# Nanobody mutations against peptide-methionine (R)-S-oxide reductase

The target is peptide-methionine (R)-S-oxide reductase: MSSPPTSSSPPTSSSLTSSAAADAVQTRSDAEWREILTPDQYRVLREHGTERAGTSCLNAEKRPGVFHCAGCDAPLFVTGTKFESGTGWPSFFDPLDDAVETTVDRSHWMTRTEVHCAHCKGHLGHVFDDGPPPTGLRYCMNGLSLRFEPEA

The starting nanobody, numbered sequentially along its chain: EVQLVESGGGLVQPGGSLRLSCAASGFTSFDDFNYWVRQAPGKGLEWVATISDDGGRIYYVDSVKGRFTISRDNAKKSLYLQMNSLRAEDTAVYYCARFALQPGSDNGLVTGSLYRGQGTLVTVSS

The two are predicted to dock like this:
């Protein structure tokens, strides 16, 4: 990935540094991920598992702050887009810009939209069309895929 | 018992201003009271504006951007909508609201809904 250069030399930017860090994270082996993640985190982020509803302490988390990917620490959501869904999973109506990507999940009996970290590709959860304004979306995330950092 | 009470509506000429207020009572906290919505005569509900619990994220429907300002005062458990440069198309009953999913089948895939008060009528007319 590169920015369009000027005719003689492109300016150095932090976006190039971010791209190199993203590439390094995307090349981690399964063994490296198992060293970084707890077994439960690994099953969610790397094996597409879903935690049991109601088990995450992040369900009740309302302090201002940032929810990071538990695998690669990329920022994914802020408290300002979190809402109480009543589902037992942490729920957000909008991610940070470019933080997540989606794929169609046709597992078994359902078609759902799977959501993963754009940086490390770790599975986070699913997004639904039954959320609040302004987006109408509910990003239904596994708390095990997130690490909360409260605002200083 | 919880209540949402909207106020500040009335009759105003085009180009005029009104400030709507919403007072919440009976709640232990003001979290999740984040929305202004409106219903024009013969129309369905339209989302107007959202403000996050801490005030750090604010969103507007395109038709009101630059004219309306949402704000909140958490100590007073109140939500506000400053409406400037009003147009005839802004005529509606305005509600403050809290979003909730109904619990049930599919873990909240049944319906999302807005809990709202009785509303306050804004009429923009010559």
């Amino acid at each position: 990935m590169s920015s369009p250069p000027t005719s003689s030399s492109p300016p150095t930017s932090s976006s190039l540094t971010s791209s190199a860090a993203a590439d390094a994270v995307q090349t981690r082996s399964d063994a490296e991920w198992r060293e970084i993640l707890t077994p439960d985190q690994y099953r969610v982020l790397r094996e597409h598992g879903t935690e049991r509803a109601g088990t995450s302490c992040l369900n009740a988390e309302k302090r201002p702050g940032v929810f990071h990917c538990a695998g690669c620490d990329a920022p994914l959501f802020v408290t300002g887009t979190k809402f109480e869904s009543g589902t037992g999973w942490p729920s957000f109506f909008d991610p940070l810009d470019d933080a997540v990507e989606t794929t169609v999940d046709r597992s078994h009996w359902m078609t759902r939209t799977e959501v993963h970290c754009a940086h490390c590709k770790g599975h986070l959860g699913h997004v639904f069309d039954d959320g609040p304004p302004p987006t109408g979306l509910r990003y239904c995330m596994n708390g095990l895929s997130l690490r909360f950092e409260p605002e200083a | 018992e919880v209540q949402l009470v909207e106020s500040g509506g009335g009759l105003v000429q085009p180009g005029g201003s009104l400030r709507l207020s919403c007072a919440a009572s009976g709640f232990t906290s003001f979290d999740d009271f984040n929305y202004w919505v409106r219903q024009a005569p013969g129309k369905g509900l339209e989302w107007v504006a959202t403000i996050s619990d801490d005030g750090g994220r604010i969103y507007y429907v395109d038709s009101v951007k630059g004219r309306f300002t949402i704000s909140r005062d958490n100590a007073k458990k109140s939500l506000y909508l400053q409406m400037n440069s009003l147009r005839a198309e802004d005529t509606a009953v305005y509600y403050c609201a809290r979003f909730a999913l109904q619990p049930g089948s599919d873990n909240g895939l049944v319906t999302g809904s807005l809990y709202r008060g009785q509303g306050t009528l804004v009429t923009v007319s010559s």

All structures and binding outcomes here come from computation rather than measurement.

## The CDR3 loop

Q: The starting binder has no reliable pose, so the contacts of its F99 are unknown. What does F99→M do?

A: Predicted affinity decreases. The mutant cannot be placed reliably either, so contacts do not explain why flexible methionine fares worse than the aromatic ring.

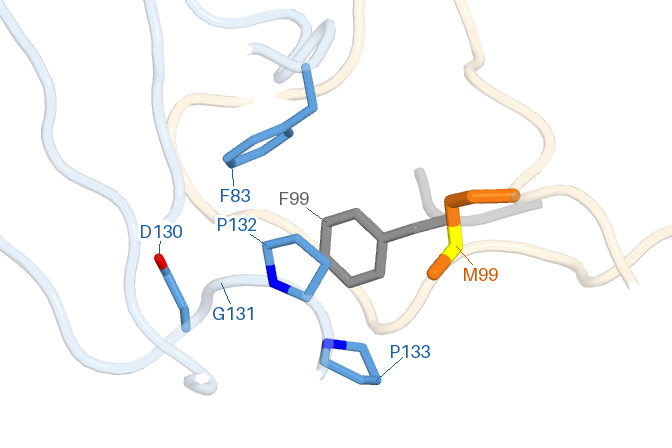
F99→M, with the old side chain gray, the new one orange, and target F83, D130, G131, P132 and P133 blue. Each close-up shows one of several predicted models, with close polar atoms joined by dashes; the discussion ignores those that don't recur across predictions.

Q: Binder L109 likewise has no known partner. How does L109→S fare?

A: Predicted affinity increases greatly, and this mutant becomes the parent sequence. S109 makes no consistent contact with the target, so the benefit may be indirect: a small polar residue in place of a greasy one could let the loop settle differently.

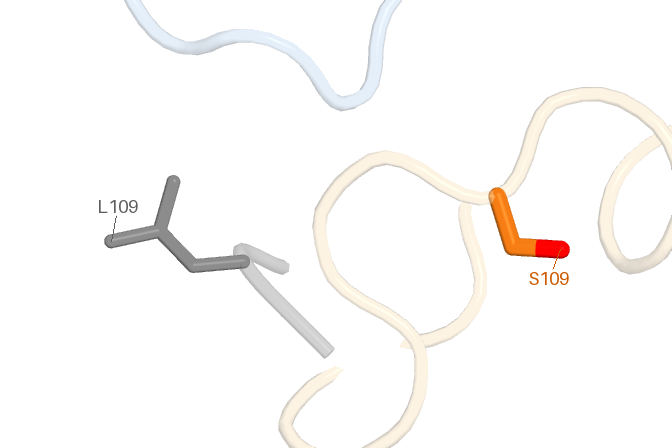
L109→S, with the old binder overlaid on the new pose and no target residue near enough to draw.

Q: Binder L101 rests against target D130 and R138. What follows from L101→V?

A: The mutation is predicted to be damaging. Valine only grazes target F83, S85 and D130, and binder V110 loses its contact with target P133. Leucine's extra length is probably needed to reach this surface.

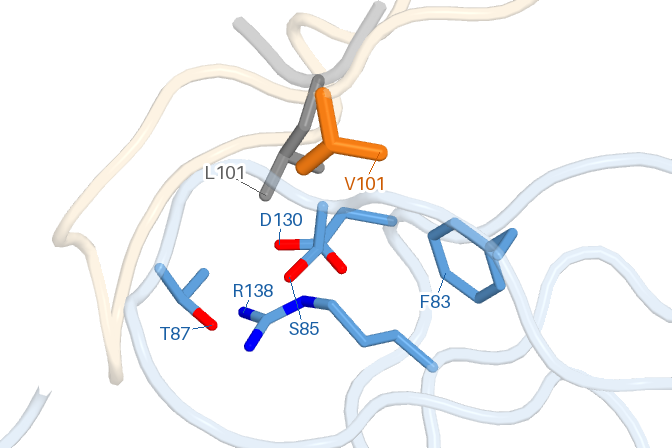
L101→V among target F83, S85, T87, D130 and R138.

Q: Binder G108 brushes target D129 and D130. What happens with G108→Y?

A: Predicted affinity decreases. Tyrosine lies against target F128, but the pose shifts and binder V110 parts from target P133. In this parent sequence, accommodating the ring may cost more than its contact returns.

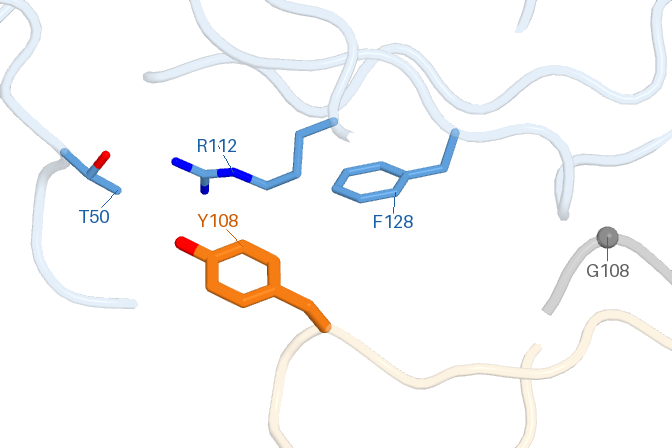
G108→Y near target T50, R112 and F128, with the old binder overlaid on the new pose.

Q: Binder V110 sits against target P133. What is the effect of V110→G?

A: It is predicted to be advantageous and is carried forward. The backbone of G110 hydrogen-bonds to target D130, and that of binder N107 to target R112. Removing valine's branch next to the backbone may free the loop to make these bonds.

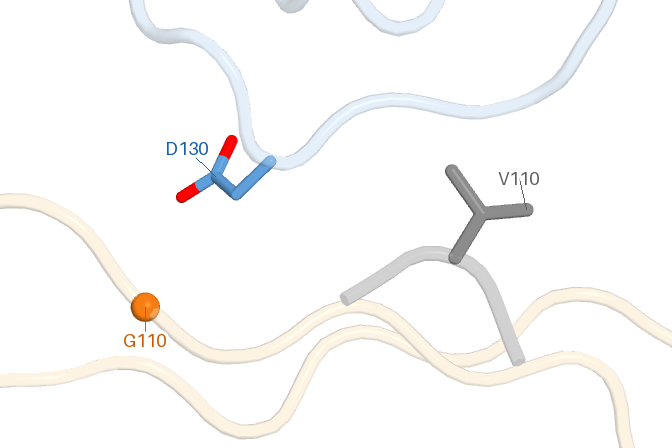
V110→G beside target D130, with the old binder overlaid on the new pose.

## CDR2 and the middle of CDR3

Q: Binder T50, in CDR2, lightly touches target P133 and P134. What does T50→Y bring?

A: Predicted affinity increases, and Y50 joins the parent sequence. It hydrogen-bonds to the backbone of target G80 and packs against target F93, a likely fit for a ring with a polar tip.

Elsewhere, binder D54 gains contact with target P64, and binder R57 with target V78. Binder Y35 trades packing against target P132 for a hydrogen bond to the P133 backbone. Binder N107 loses its bond to target R112, and binder L114 its contact with target P133.

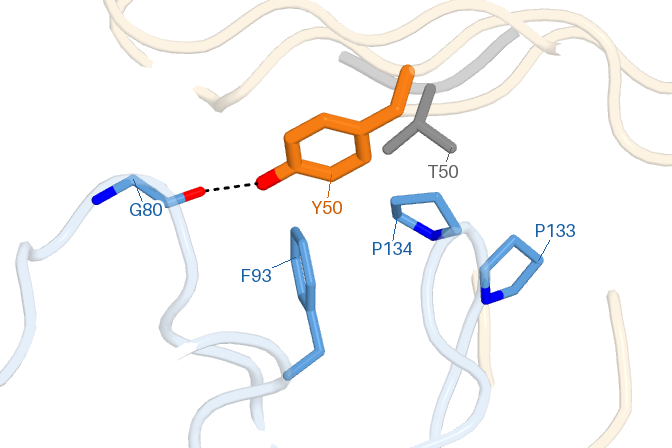
T50→Y with target G80, F93, P133 and P134.

Q: Binder G108 now skims target F128 and D130. How does G108→T compare?

A: It is predicted to be tolerated, and the parent sequence stays as it is. The backbone of T108 hydrogen-bonds to target R138, perhaps only offsetting the loss of glycine's flexibility.

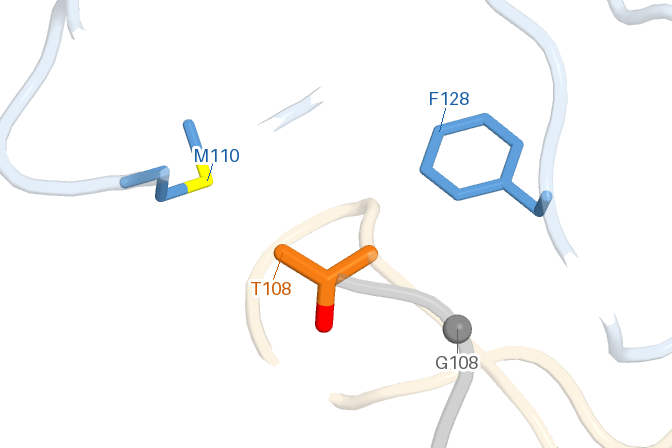
G108→T near target M110 and F128, with the old binder overlaid on the new pose.

Q: Binder S52 lies against target G80. What comes of S52→R?

A: Predicted affinity decreases sharply. Arginine contacts target T79 and G80 and hydrogen-bonds to the T79 backbone, while binder N107 regains its bond to target R112. However, binder D31 loses its salt bridge to target K62, binder Y50 its bond to target G80, and binder D54 its contact with target P64. The long side chain probably pries apart a snug patch.

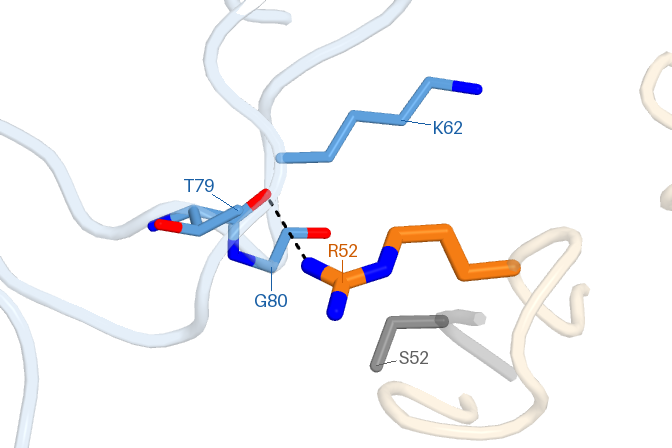
S52→R with target K62, T79 and G80.

Q: Binder N107 makes glancing contact with target R112 and F128. Does N107→H change anything?

A: Predicted affinity is about the same, and the mutation is not kept. Histidine meets the target's T50, while binder R57 leaves target V78. The gain and loss may cancel.

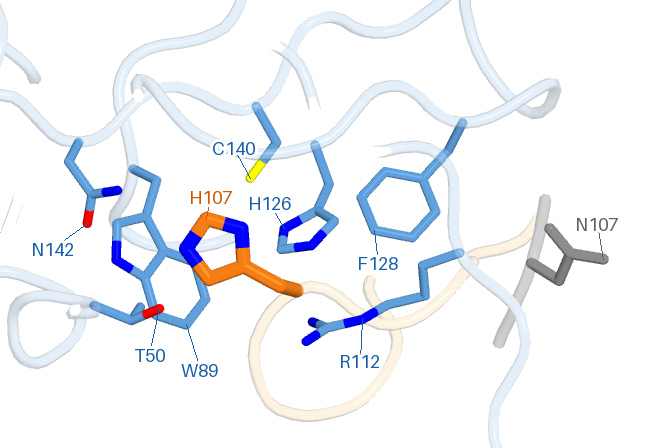
N107→H near target T50, W89, R112, H126 and F128, with the old binder overlaid on the new pose.

Q: Binder Y59 leans on target F93 and P134. What about Y59→R?

A: This mutation is predicted to be damaging. Arginine keeps the contact with P134 but not F93. Binder R57 picks up target T81 and the binder N107 backbone bonds to target R112, yet these apparently cannot replace the packing of two aromatic rings.

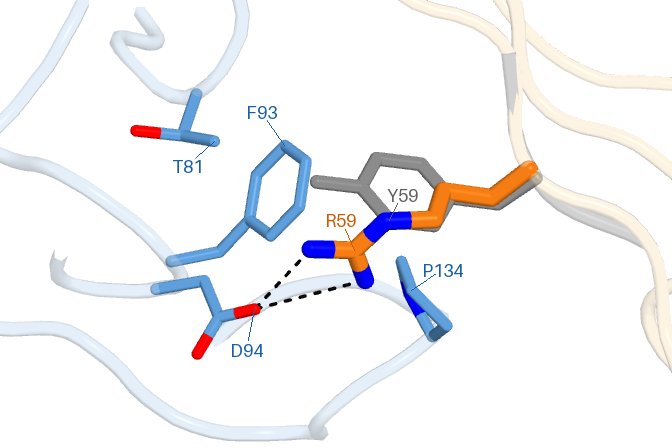
Y59→R with target T81, F93, D94 and P134.

## CDR3 around target D130

Q: Binder G112 just reaches target D130. What results from G112→R?

A: Predicted affinity decreases. The arginine packs against target D130 and hydrogen-bonds to the backbones of target D129 and G131, so the contacts do not explain the drop. Stripping water from the charge or restricting the loop could be responsible.

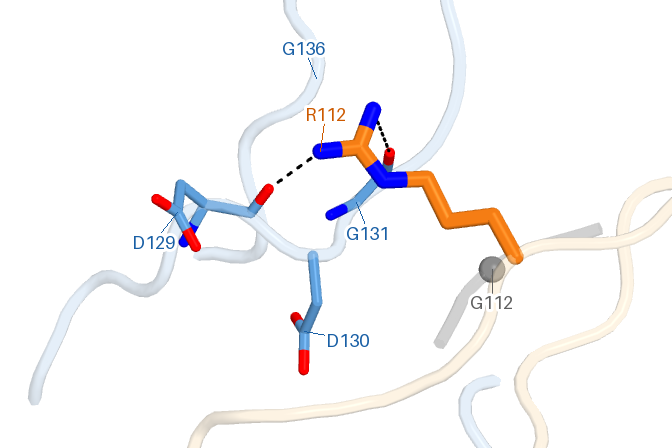
G112→R with target D129, D130, G131 and G136.

Q: Binder G108 still grazes target F128 and D130. Where does G108→R stand?

A: It is predicted to be tolerated but is not carried forward. Arginine only brushes target F128 and R138. With threonine also neutral and tyrosine damaging in an earlier parent sequence, a side chain here seems to have little to offer.

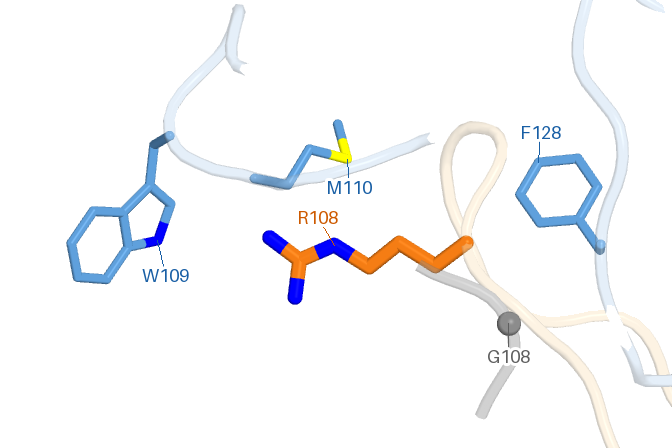
G108→R near target W109, M110 and F128, with the old binder overlaid on the new pose.

Q: In the current parent sequence, binder G110 has only faint contact with target D130. What does G110→Y do?

A: Predicted affinity is essentially unchanged, so glycine stays. Tyrosine settles against target T87. Since a large ring fits, the earlier drawback of valine may lie in its branched shape rather than its size.

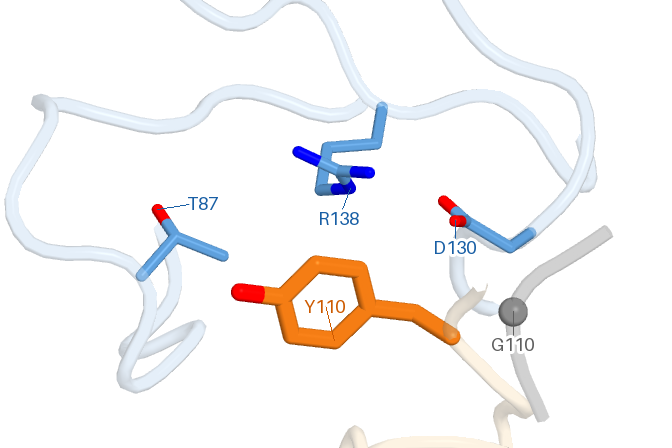
G110→Y with target T87, D130 and R138.

## CDR2 and CDR1 around target K62, P64 and G80

Q: Binder D54 rests on target P64. How does D54→I fare?

A: The swap is predicted to be tolerated, and the parent sequence is retained. Isoleucine rests on the same proline, suggesting that this contact does not depend on charge.

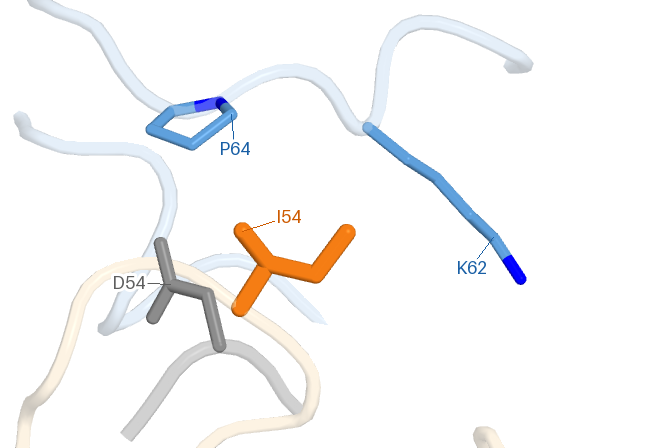
D54→I beside target K62 and P64.

Q: Binder S52 packs against target G80. What happens with S52→T?

A: It is predicted to be severely damaging. Threonine still meets G80, but binder D54 loses target P64 and binder Y59 loses target P134. As with arginine, crowding is the likely cause, and even one added methyl group appears to be too much.

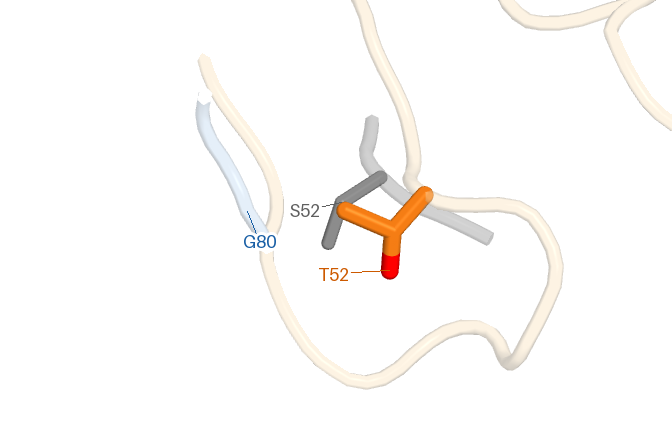
S52→T beside target G80.

Q: Binder D31, in CDR1, forms a salt bridge with target K62. What follows from D31→L?

A: Predicted affinity holds about level, and the mutation is not adopted. Leucine hardly reaches K62, and binder R57 loses target V78. Neighboring binder D32 takes over the salt bridge, which probably cushions the change.

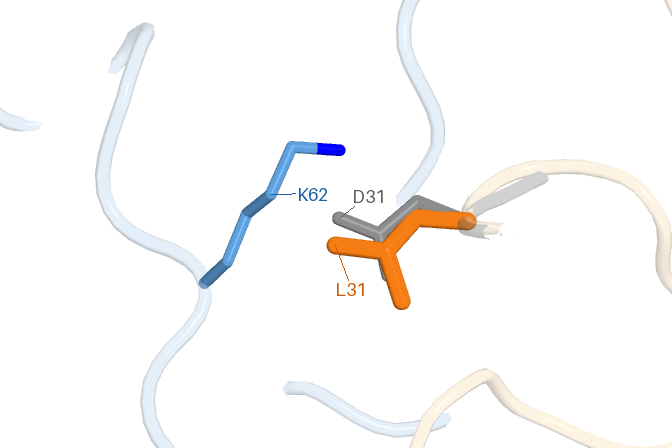
D31→L beside target K62.

## The whole interface

The best design in the series carries T50→Y + L109→S + V110→G. Its interface is modelled with confidence, and its predicted affinity is far above that of the start.

Its sequence is: EVQLVESGGGLVQPGGSLRLSCAASGFTSFDDFNYWVRQAPGKGLEWVAYISDDGGRIYYVDSVKGRFTISRDNAKKSLYLQMNSLRAEDTAVYYCARFALQPGSDNGSGTGSLYRGQGTLVTVSS

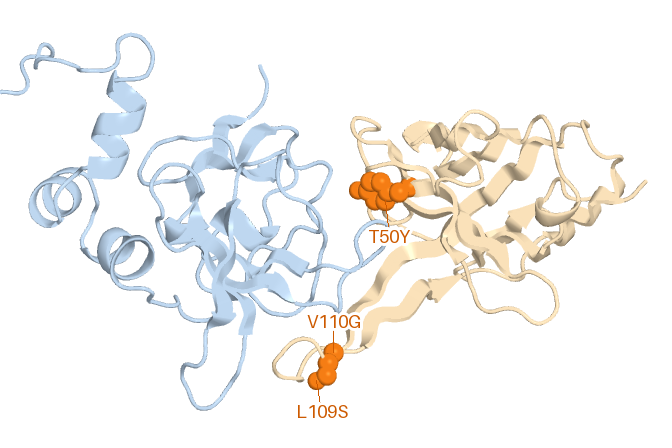
The final complex, with the target pale blue, the binder pale orange and the side chains that differ from the start as orange spheres.

The predictions favor aromatic binder residues against the target's rings. Y35, W47, Y59 and F99 cover the target's proline stretch from P132 to P134, with F99 also meeting target F83. Binder Y50 and Y59 share target F93, and Y50 adds a hydrogen bond to the backbone of target G80. Beside that glycine, binder position 52 does best with a small serine.

In CDR3, the predictions favor leucine's reach at 101, toward target S85, D130 and R138, along with serine at 109, glycine or tyrosine at 110, and glycine at 112. Binder positions 31, 54 and 107 look more permissive, though an acidic residue at 31 or 32 pairs with target K62 in both versions of CDR1.

The changes predicted to be worth avoiding in the binder are added bulk at 52, loss of the ring at 59 or 99, valine at 101 or 110, tyrosine at 108 and arginine at 112. A new contact seems to be worth little when it disturbs the packing around it.